Biochemist: A phenylalanine on one of the target's helices lies against this nanobody's CDR2 loop. What are the two proteins?

Structural biologist: The target is a bacterial N-acetylmuramoyl-L-alanine amidase domain-containing protein. Every structure and effect on binding here is a computer prediction, with nothing measured.

Biochemist: Here is the target: MRKINKIIVHCSDSDIEAHQDISVIDYWHRERGFAMVGYHYFITWDGTIQKGRDLERVGAHCVGQNADSIGICLGGRHKFTKVQFTTLKALLFDLITRFNLRTTDVYPHNHFDKNKTCPNFDLDKI

And the starting nanobody, our first baseline, numbered sequentially rather than by an antibody scheme: QVQLQESGGGLVQAGGSLRLSCAASGNTSDLYLMGWYRQAPGKEREFVAAINIRGKTFYADSVKGRFTISRDNAKNTVYLQMNSLKPEDTAVYYCASLTSSYWGQGTQVTVSS

This is the structural model for those sequences.
Amino acid sequence: MRKINKIIVHCSDSDIEAHQDISVIDYWHRERGFAMVGYHYFITWDGTIQKGRDLERVGAHCVGQNADSIGICLGGRHKFTKVQFTTLKALLFDLITRFNLRTTDVYPHNHFDKNKTCPNFDLDKI
Amino acid sequence: QVQLQESGGGLVQAGGSLRLSCAASGNTSDLYLMGWYRQAPGKEREFVAAINIRGKTFYADSVKGRFTISRDNAKNTVYLQMNSLKPEDTAVYYCASLTSSYWGQGTQVTVSS
Repeated sequence: MRKINKIIVHCSDSDIEAHQDISVIDYWHRERGFAMVGYHYFITWDGTIQKGRDLERVGAHCVGQNADSIGICLGGRHKFTKVQFTTLKALLFDLITRFNLRTTDVYPHNHFDKNKTCPNFDLDKI
Repeated sequence: QVQLQESGGGLVQAGGSLRLSCAASGNTSDLYLMGWYRQAPGKEREFVAAINIRGKTFYADSVKGRFTISRDNAKNTVYLQMNSLKPEDTAVYYCASLTSSYWGQGTQVTVSS
């Protein structure tokens, strides 16, 4: 198992209902030249967690940060549901426990990429 | 691979109670975050409750205070105690391993007024 030091939270940047599916993200990432979806988890509007890359595999979601991070993406741009945040918290708590992390090891994507607003919600308020 | 089998669904009067069970079999070593979803006819599936391996619980607002999720790790079984049932709780209830994307076949819960 690779060393996990942090979790990075993203959004899909789309409020289109048909885009609430990791297969769409996988298609977008393959068109960009990735082997598959770059995230480890995707959370749809109904709170479903869809598995992306296995945790043992390095992601493709944050330049310079992929080697030791887990990438979680919420479907949405400006529209997010309460159950998405409930299941995000459940998933974060699980991963923090499993990888012996602290809550301060969870970052929004724009912490590392200042040209973006991703994930378009405040991690501190959820 | 993991198989999830729900049981305990049925017909119940409003205000009544049901207890759902979800038995896991197969390679159960990775069942960290378990939970329940439900889907009413013509509606989107929705999150109901989740419980992690250490017993911490998470609930949708619509069921908080009425439903209780629990687990017995020795039996690889997750439970949903549903009290004060309402007609709007009528749905197929699915057990899931949230982080592994395994799903049960579902069990019908029907709450009559």

What happens if we swap the nanobody's tyrosine 32 to proline and leucine 98 to phenylalanine?

Structural biologist: Tyr32, in CDR1, rests against target Arg98, and Leu98, in CDR3, against target Ile49. Predicted binding is far weaker, with no reliable placement of the mutant. Proline may distort its loop, or the phenyl ring may not fit.

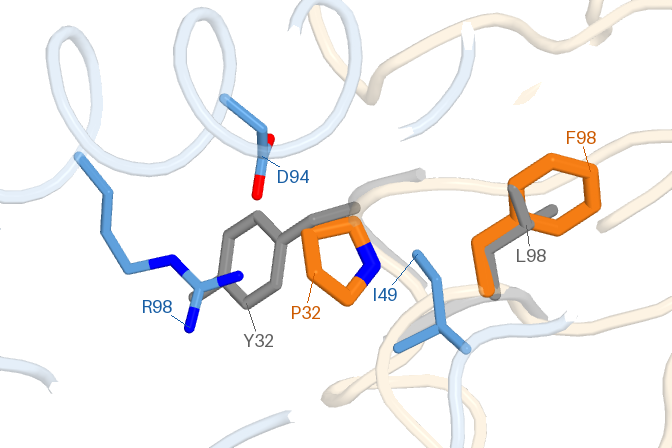
Tyrosine 32 to proline and leucine 98 to phenylalanine, with old side chains gray, new ones orange, and target Ile49, Asp94 and Arg98 blue. Each close-up shows one of several predicted models, with close polar atoms joined by dashes; the description keeps to bonds found in a majority of the models.

Biochemist: And lysine 56 to arginine, with serine 100 to glutamate?

Structural biologist: Lys56, in CDR2, lies against that phenylalanine, target Phe93, while Ser100, in CDR3, has no lasting partner. The modelled interaction gets stronger, making this the baseline. Arg56 keeps the contact and Glu100 finds none. Arginine's flat, charged tip may suit the aromatic ring, though neither swap is tested alone.

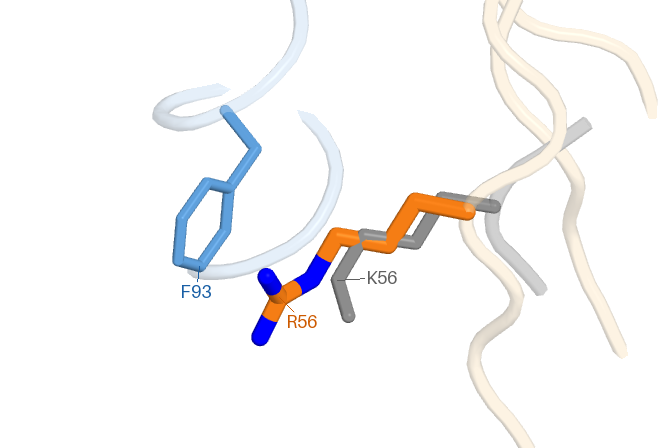
Lysine 56 to arginine beside target Phe93.

Biochemist: What about tyrosine 32 to aspartate and serine 101 to leucine?

Structural biologist: Tyr32 contacts target Arg98, and Ser101 hydrogen-bonds to the backbone of target Ile49. This mutant is predicted to bind far more weakly and has no dependable position. Aspartate lacks tyrosine's broad surface, and leucine cannot make serine's bond and may crowd the target's strand.

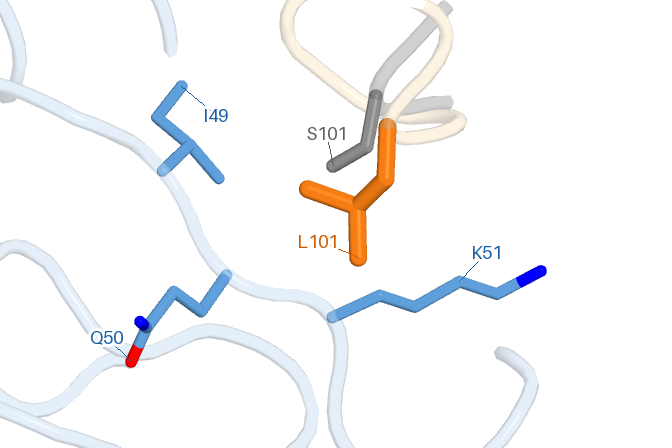
Serine 101 to leucine near target Ile49, Gln50 and Lys51.

Biochemist: Suppose we change leucine 98 to tyrosine and serine 101 to threonine.

Structural biologist: Both old residues meet target Ile49. The modelled interaction gets much weaker, and the docking becomes uncertain. Threonine retains a hydroxyl, so I suspect the bulky ring, although threonine's extra methyl could also interfere.

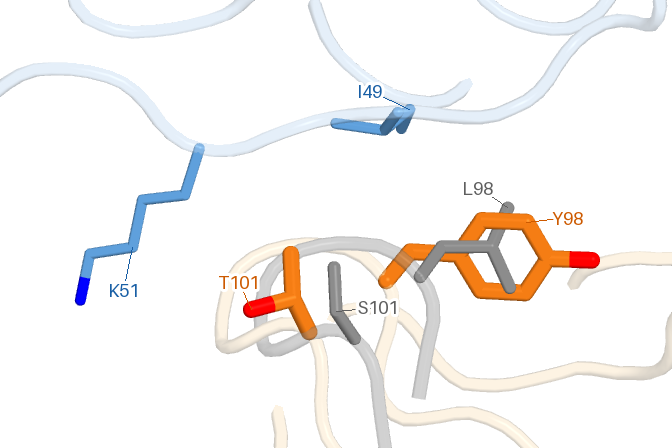
Leucine 98 to tyrosine and serine 101 to threonine near target Ile49 and Lys51.

Biochemist: How about leucine 98 to valine and serine 101 to tyrosine?

Structural biologist: These replace the same packing and hydrogen bond at target Ile49. Predicted binding is much weaker. Val98 still touches Ile49, and Tyr101 spreads across target Tyr41, Ile49, Gln50 and Lys51. The nanobody's Thr99 and Glu100 gain polar links to target Arg98, but its framework suffers: Tyr37 leaves target Gly47 and Thr48, and Phe47 leaves target Thr87. The new ring may lever the framework away.

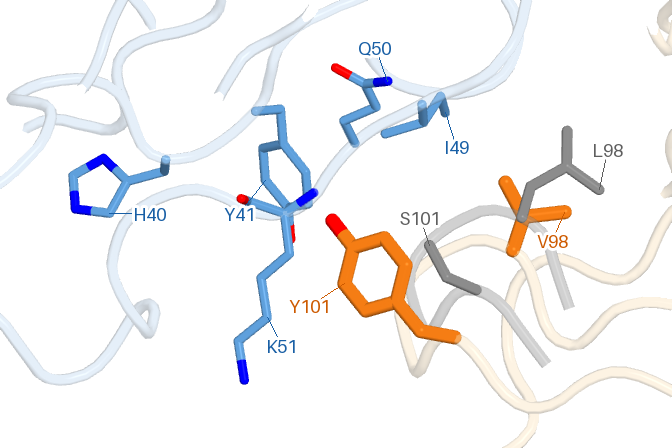
Leucine 98 to valine and serine 101 to tyrosine near target Tyr41, Ile49, Gln50 and Lys51.

Biochemist: What do leucine 33 to glycine and asparagine 52 to lysine do?

Structural biologist: Leu33, in CDR1, covers target Ala90 and Asp94, and Asn52, in CDR2, grazes target Phe93. The mutant is predicted to bind much more weakly. It docks differently, with Gly33 lacking a partner and Lys52 forming a salt bridge to target Asp21. Losing leucine's hydrophobic surface may loosen the hold on the helix.

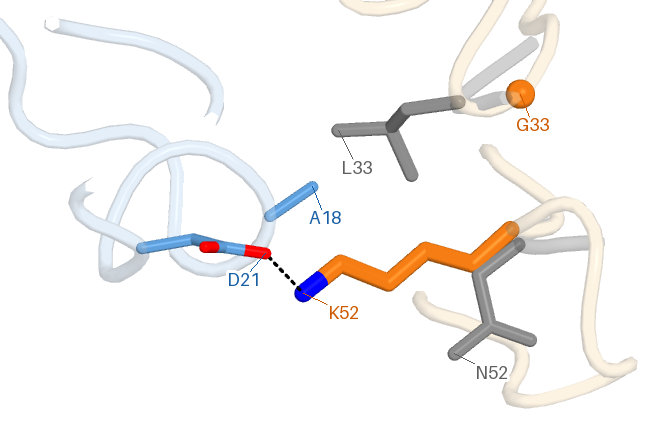
Leucine 33 to glycine and asparagine 52 to lysine near target Ala18 and Asp21, with the old nanobody overlaid on the new pose.

Biochemist: And arginine 56 to tyrosine, with leucine 98 to arginine?

Structural biologist: Arg56 leans on target Phe93, and Leu98 on target Ile49. Predicted binding weakens sharply, leaving no trustworthy arrangement. A long, charged side chain beside a hydrophobic isoleucine is a plausible cause, but the tyrosine may contribute.

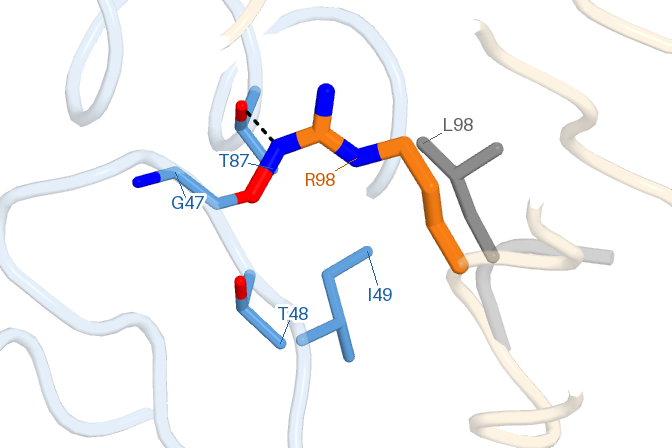
Leucine 98 to arginine near target Gly47, Thr48, Ile49 and Thr87.

Biochemist: What follows from glutamate 100 to threonine and serine 101 to aspartate?

Structural biologist: Glu100 has no regular contact, and Ser101 bonds to the backbone of target Ile49. Predicted binding is essentially unchanged, so the baseline stays. Thr100 is also unengaged, and Asp101 only brushes target Lys51. Serine's hydrogen bond appears dispensable.

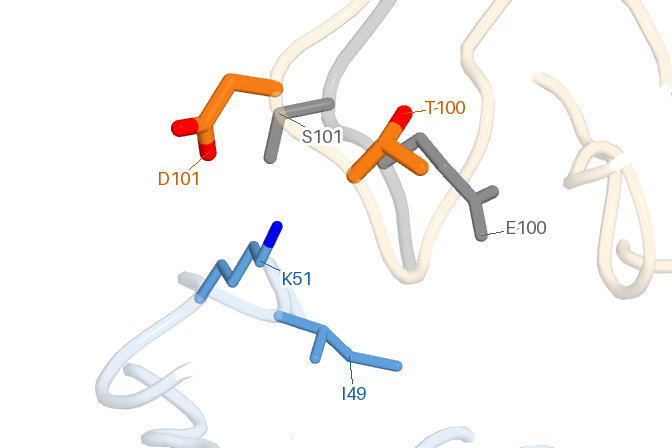
Glutamate 100 to threonine and serine 101 to aspartate near target Ile49 and Lys51.

Biochemist: In CDR2, what about alanine 50 to tyrosine and phenylalanine 58 to histidine?

Structural biologist: Ala50 just reaches target Ala90, while Phe58 lies across target Lys89, Ala90 and Phe93. The modelled interaction gets far weaker, with no settled orientation. Tyrosine may need more room than alanine's spot offers, and histidine is a more polar cover for that patch.

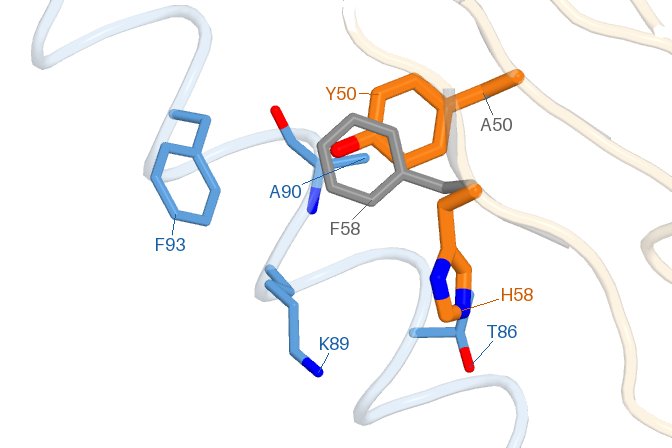
Alanine 50 to tyrosine and phenylalanine 58 to histidine, overlaid on the baseline's pose near target Thr86, Lys89, Ala90 and Phe93.

Biochemist: Take asparagine 52 to glutamate with leucine 98 to arginine.

Structural biologist: Asn52 skims target Phe93, and Leu98 touches target Ile49. The pair is predicted to bind far more weakly, without a credible docking. Both mutants with arginine at nanobody position 98 behave this way, which casts suspicion on it without clearing the glutamate.

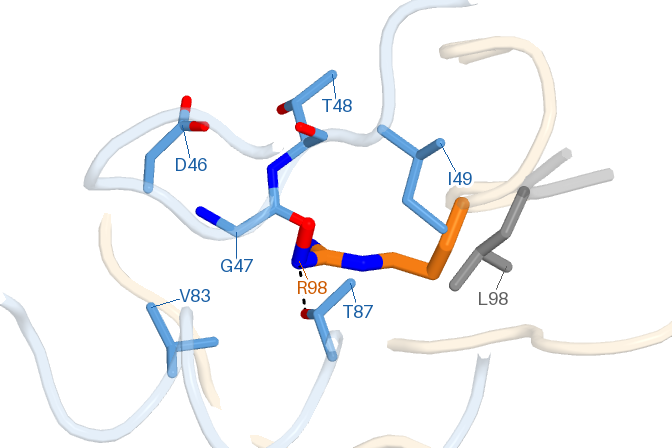
Leucine 98 to arginine near target Asp46, Thr48, Ile49, Val83 and Thr87.

Biochemist: And tyrosine 59 to lysine, with serine 101 to glycine?

Structural biologist: Tyr59, in CDR2, lightly touches target Thr86, and Ser101 has its bond to target Ile49. Predicted binding is much stronger, and this becomes the baseline. Lys59 has no stable contact, and Gly101 only grazes target Thr48 and Ile49. The framework shifts, however. Its Tyr37 leaves target Gly47 and Thr48 to meet target Val83 and hydrogen-bond to Thr87, and its Arg45 gains a bond to the backbone of target Asp46. Removing serine's side chain may let the nanobody settle closer, though lysine could share the credit.

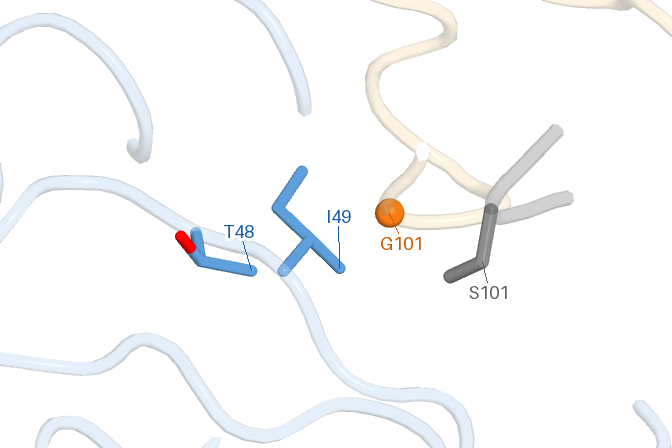
Serine 101 to glycine beside target Thr48 and Ile49.

Biochemist: What about asparagine 52 to aspartate and glycine 101 to leucine?

Structural biologist: In this baseline Asn52 hydrogen-bonds to target Thr97, and Gly101 sits lightly by target Thr48 and Ile49. The modelled interaction gets weaker. Asp52 loses the bond and just brushes target Phe93, while Leu101 reaches target Lys51. The nanobody's Tyr37 returns to its earlier partners and its Arg45 loses the backbone bond, as though a side chain at 101 blocks the newer seating.

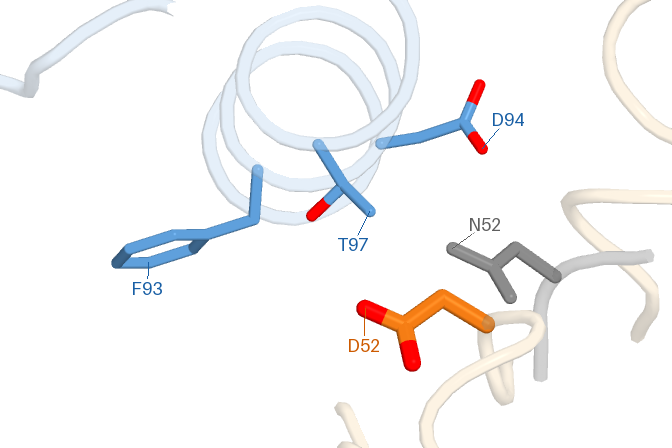
Asparagine 52 to aspartate near target Phe93, Asp94 and Thr97.

Biochemist: How do tyrosine 32 to tryptophan and glycine 101 to arginine fare?

Structural biologist: Tyr32 lies against target Arg98, and Gly101 skims target Thr48 and Ile49. Predicted binding is far weaker. Trp32 preserves its contact, and Arg101 makes glancing contact with target Lys51, also positive. The framework reverts just as it does with Leu101, again suggesting that bulk there is costly.

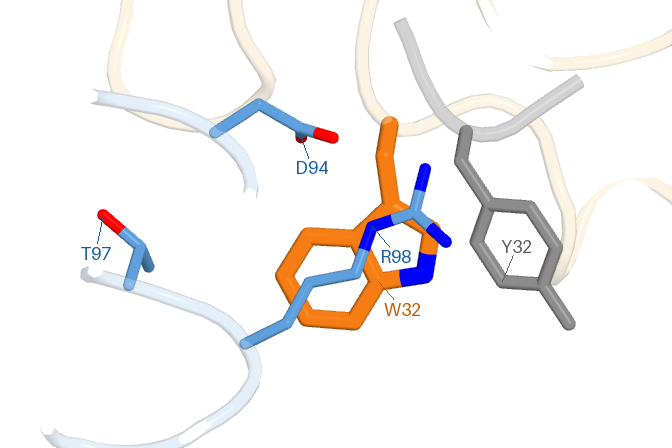
Tyrosine 32 to tryptophan near target Asp94, Thr97 and Arg98.

Biochemist: Consider arginine 54 to aspartate with leucine 98 to isoleucine.

Structural biologist: Arg54, in CDR2, hydrogen-bonds to the backbone of target Thr97, and Leu98 now only grazes target Ile49 and Ala90. This mutant is predicted to bind more tightly and becomes the baseline. Asp54 lightly touches target Thr97, and Ile98 target Ile49 and Thr87. The nanobody's Asn52 trades its bond to target Thr97 for packing against Phe93, and its Thr99 leaves target Tyr41. These contacts don't clearly explain the gain; negative charge near target Arg98 might help.

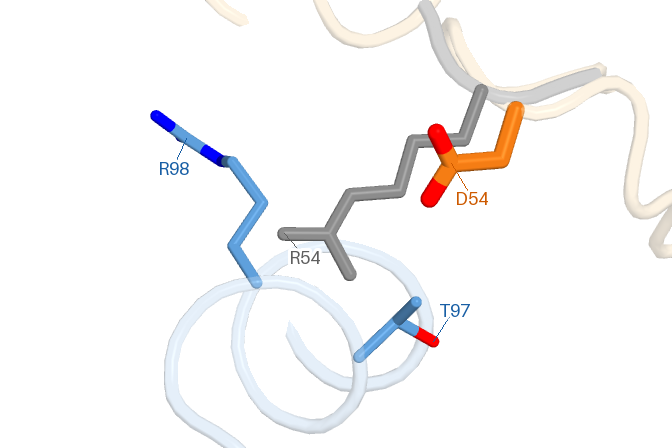
Arginine 54 to aspartate near target Thr97 and Arg98.

Biochemist: And alanine 50 to leucine, with glycine 101 to leucine?

Structural biologist: Ala50 is at the edge of target Ala90, and Gly101 beside target Thr48 and Ile49. The modelled interaction gets far weaker, and no placement is convincing. Both swaps probably add bulk where there is little room.

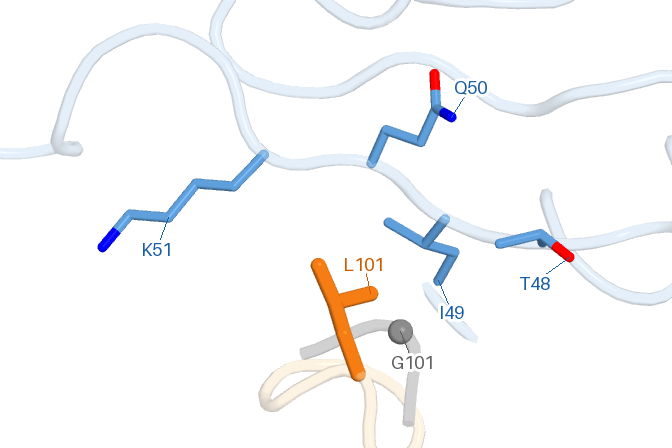
Glycine 101 to leucine near target Thr48, Ile49, Gln50 and Lys51.

Biochemist: What happens with tyrosine 32 to arginine and leucine 33 to glutamate?

Structural biologist: Tyr32 meets target Arg98, and Leu33 covers target Ala90 and Asp94. Predicted binding is weaker. Arg32 forms a salt bridge with target Asp94 but sits against the like-charged target Arg98, while Glu33 keeps leucine's partners, putting one acid beside another. Repulsion may outweigh both the bridge and some added packing elsewhere.

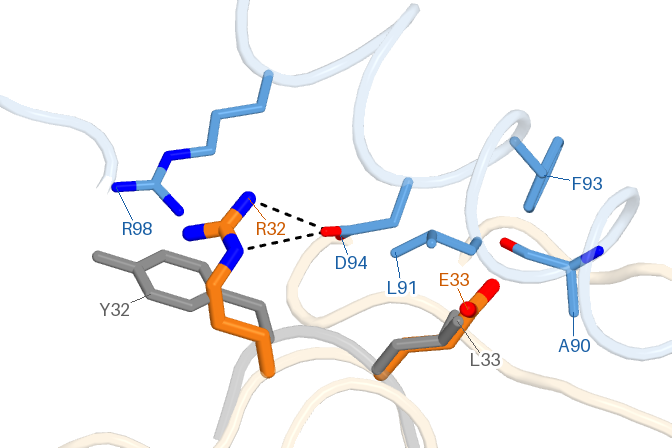
Tyrosine 32 to arginine and leucine 33 to glutamate near target Ala90, Asp94 and Arg98.

Biochemist: What about aspartate 54 to glutamate and phenylalanine 58 to arginine?

Structural biologist: Asp54 brushes target Thr97, and Phe58 spans target Lys89, Ala90 and Phe93. The modelled interaction holds about level, and the baseline stays. Glu54 keeps the light touch, and Arg58 retains target Lys89 and Phe93 but not Ala90. Its long chain and flat tip may stand in for the ring.

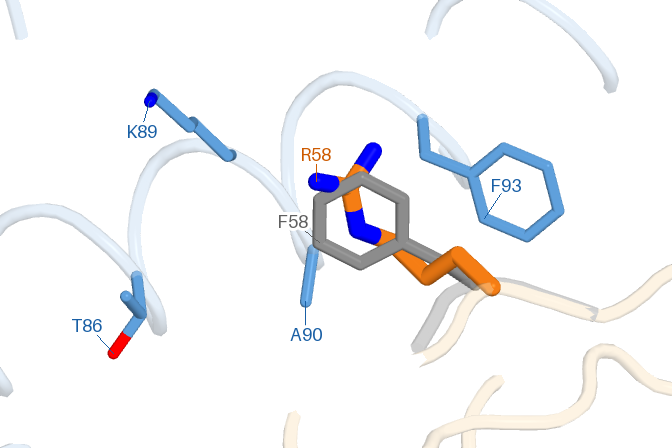
Phenylalanine 58 to arginine near target Thr86, Lys89, Ala90 and Phe93.

Biochemist: And leucine 33 to histidine, with arginine 56 to alanine?

Structural biologist: Leu33 rests on target Ala90 and Asp94, and Arg56 now on target Phe93 and Thr97. The mutant is predicted to bind much more weakly. His33 keeps leucine's partners, but Ala56 reaches only target Phe93. The nanobody's Tyr32 loses target Arg98 and its Asn52 loses target Phe93, although its Thr99 and Trp103 gain packing on the target's strands. A looser grip on the helix seems likely, from either swap or both.

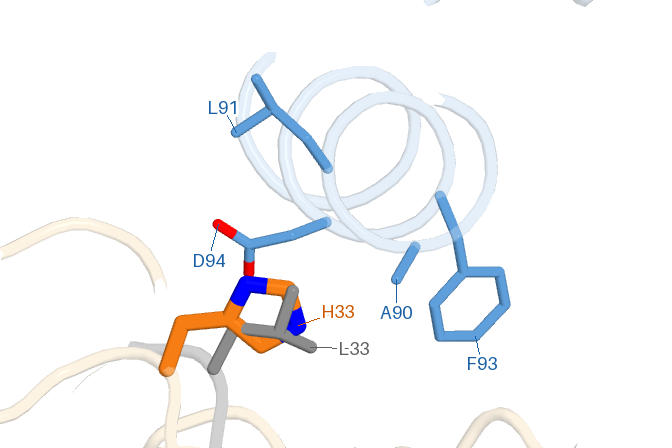
Leucine 33 to histidine near target Ala90, Leu91, Phe93 and Asp94.

Biochemist: Which design comes out best overall?

Structural biologist: The one carrying Asp54, Arg56, Lys59, Ile98, Glu100 and Gly101. Its interface is modelled with confidence, and it is predicted to bind much more tightly than the start: QVQLQESGGGLVQAGGSLRLSCAASGNTSDLYLMGWYRQAPGKEREFVAAINIDGRTFKADSVKGRFTISRDNAKNTVYLQMNSLKPEDTAVYYCASITEGYWGQGTQVTVSS

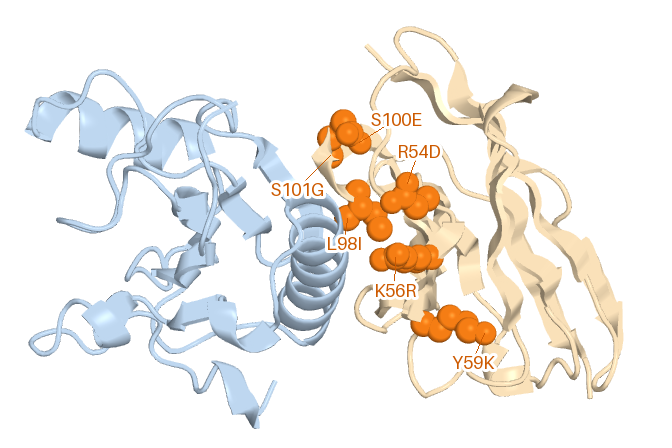
The final complex, with the target pale blue, the nanobody pale orange and the changed side chains as orange spheres.

Biochemist: So what does this target want from a binder?

Structural biologist: The predictions favor broad coverage of the helix bearing target Ala90 and Phe93. On the nanobody, that means Tyr32 against target Arg98, hydrophobic Leu33 over target Ala90 and Asp94, and Asn52, Arg56 and Phe58 around target Phe93, with arginine tolerated at 58 and an acid at 54.

The framework carries much of the rest: Tyr37 at target Val83 and Thr87, Arg45 salt-bridged to target Asp46, Phe47 against target Thr86 and Ala90, and Trp103 hydrogen-bonded to target Thr48. Glycine at nanobody position 101 appears to permit that seating, and leucine or isoleucine suits 98.

Since every swap comes paired, individual preferences remain inferences. Still, the predictions disfavor bulk at nanobody positions 50 and 101, rings or arginine at 98, replacing Tyr32 or Leu33, and new contacts that come with like charges side by side or a displaced framework.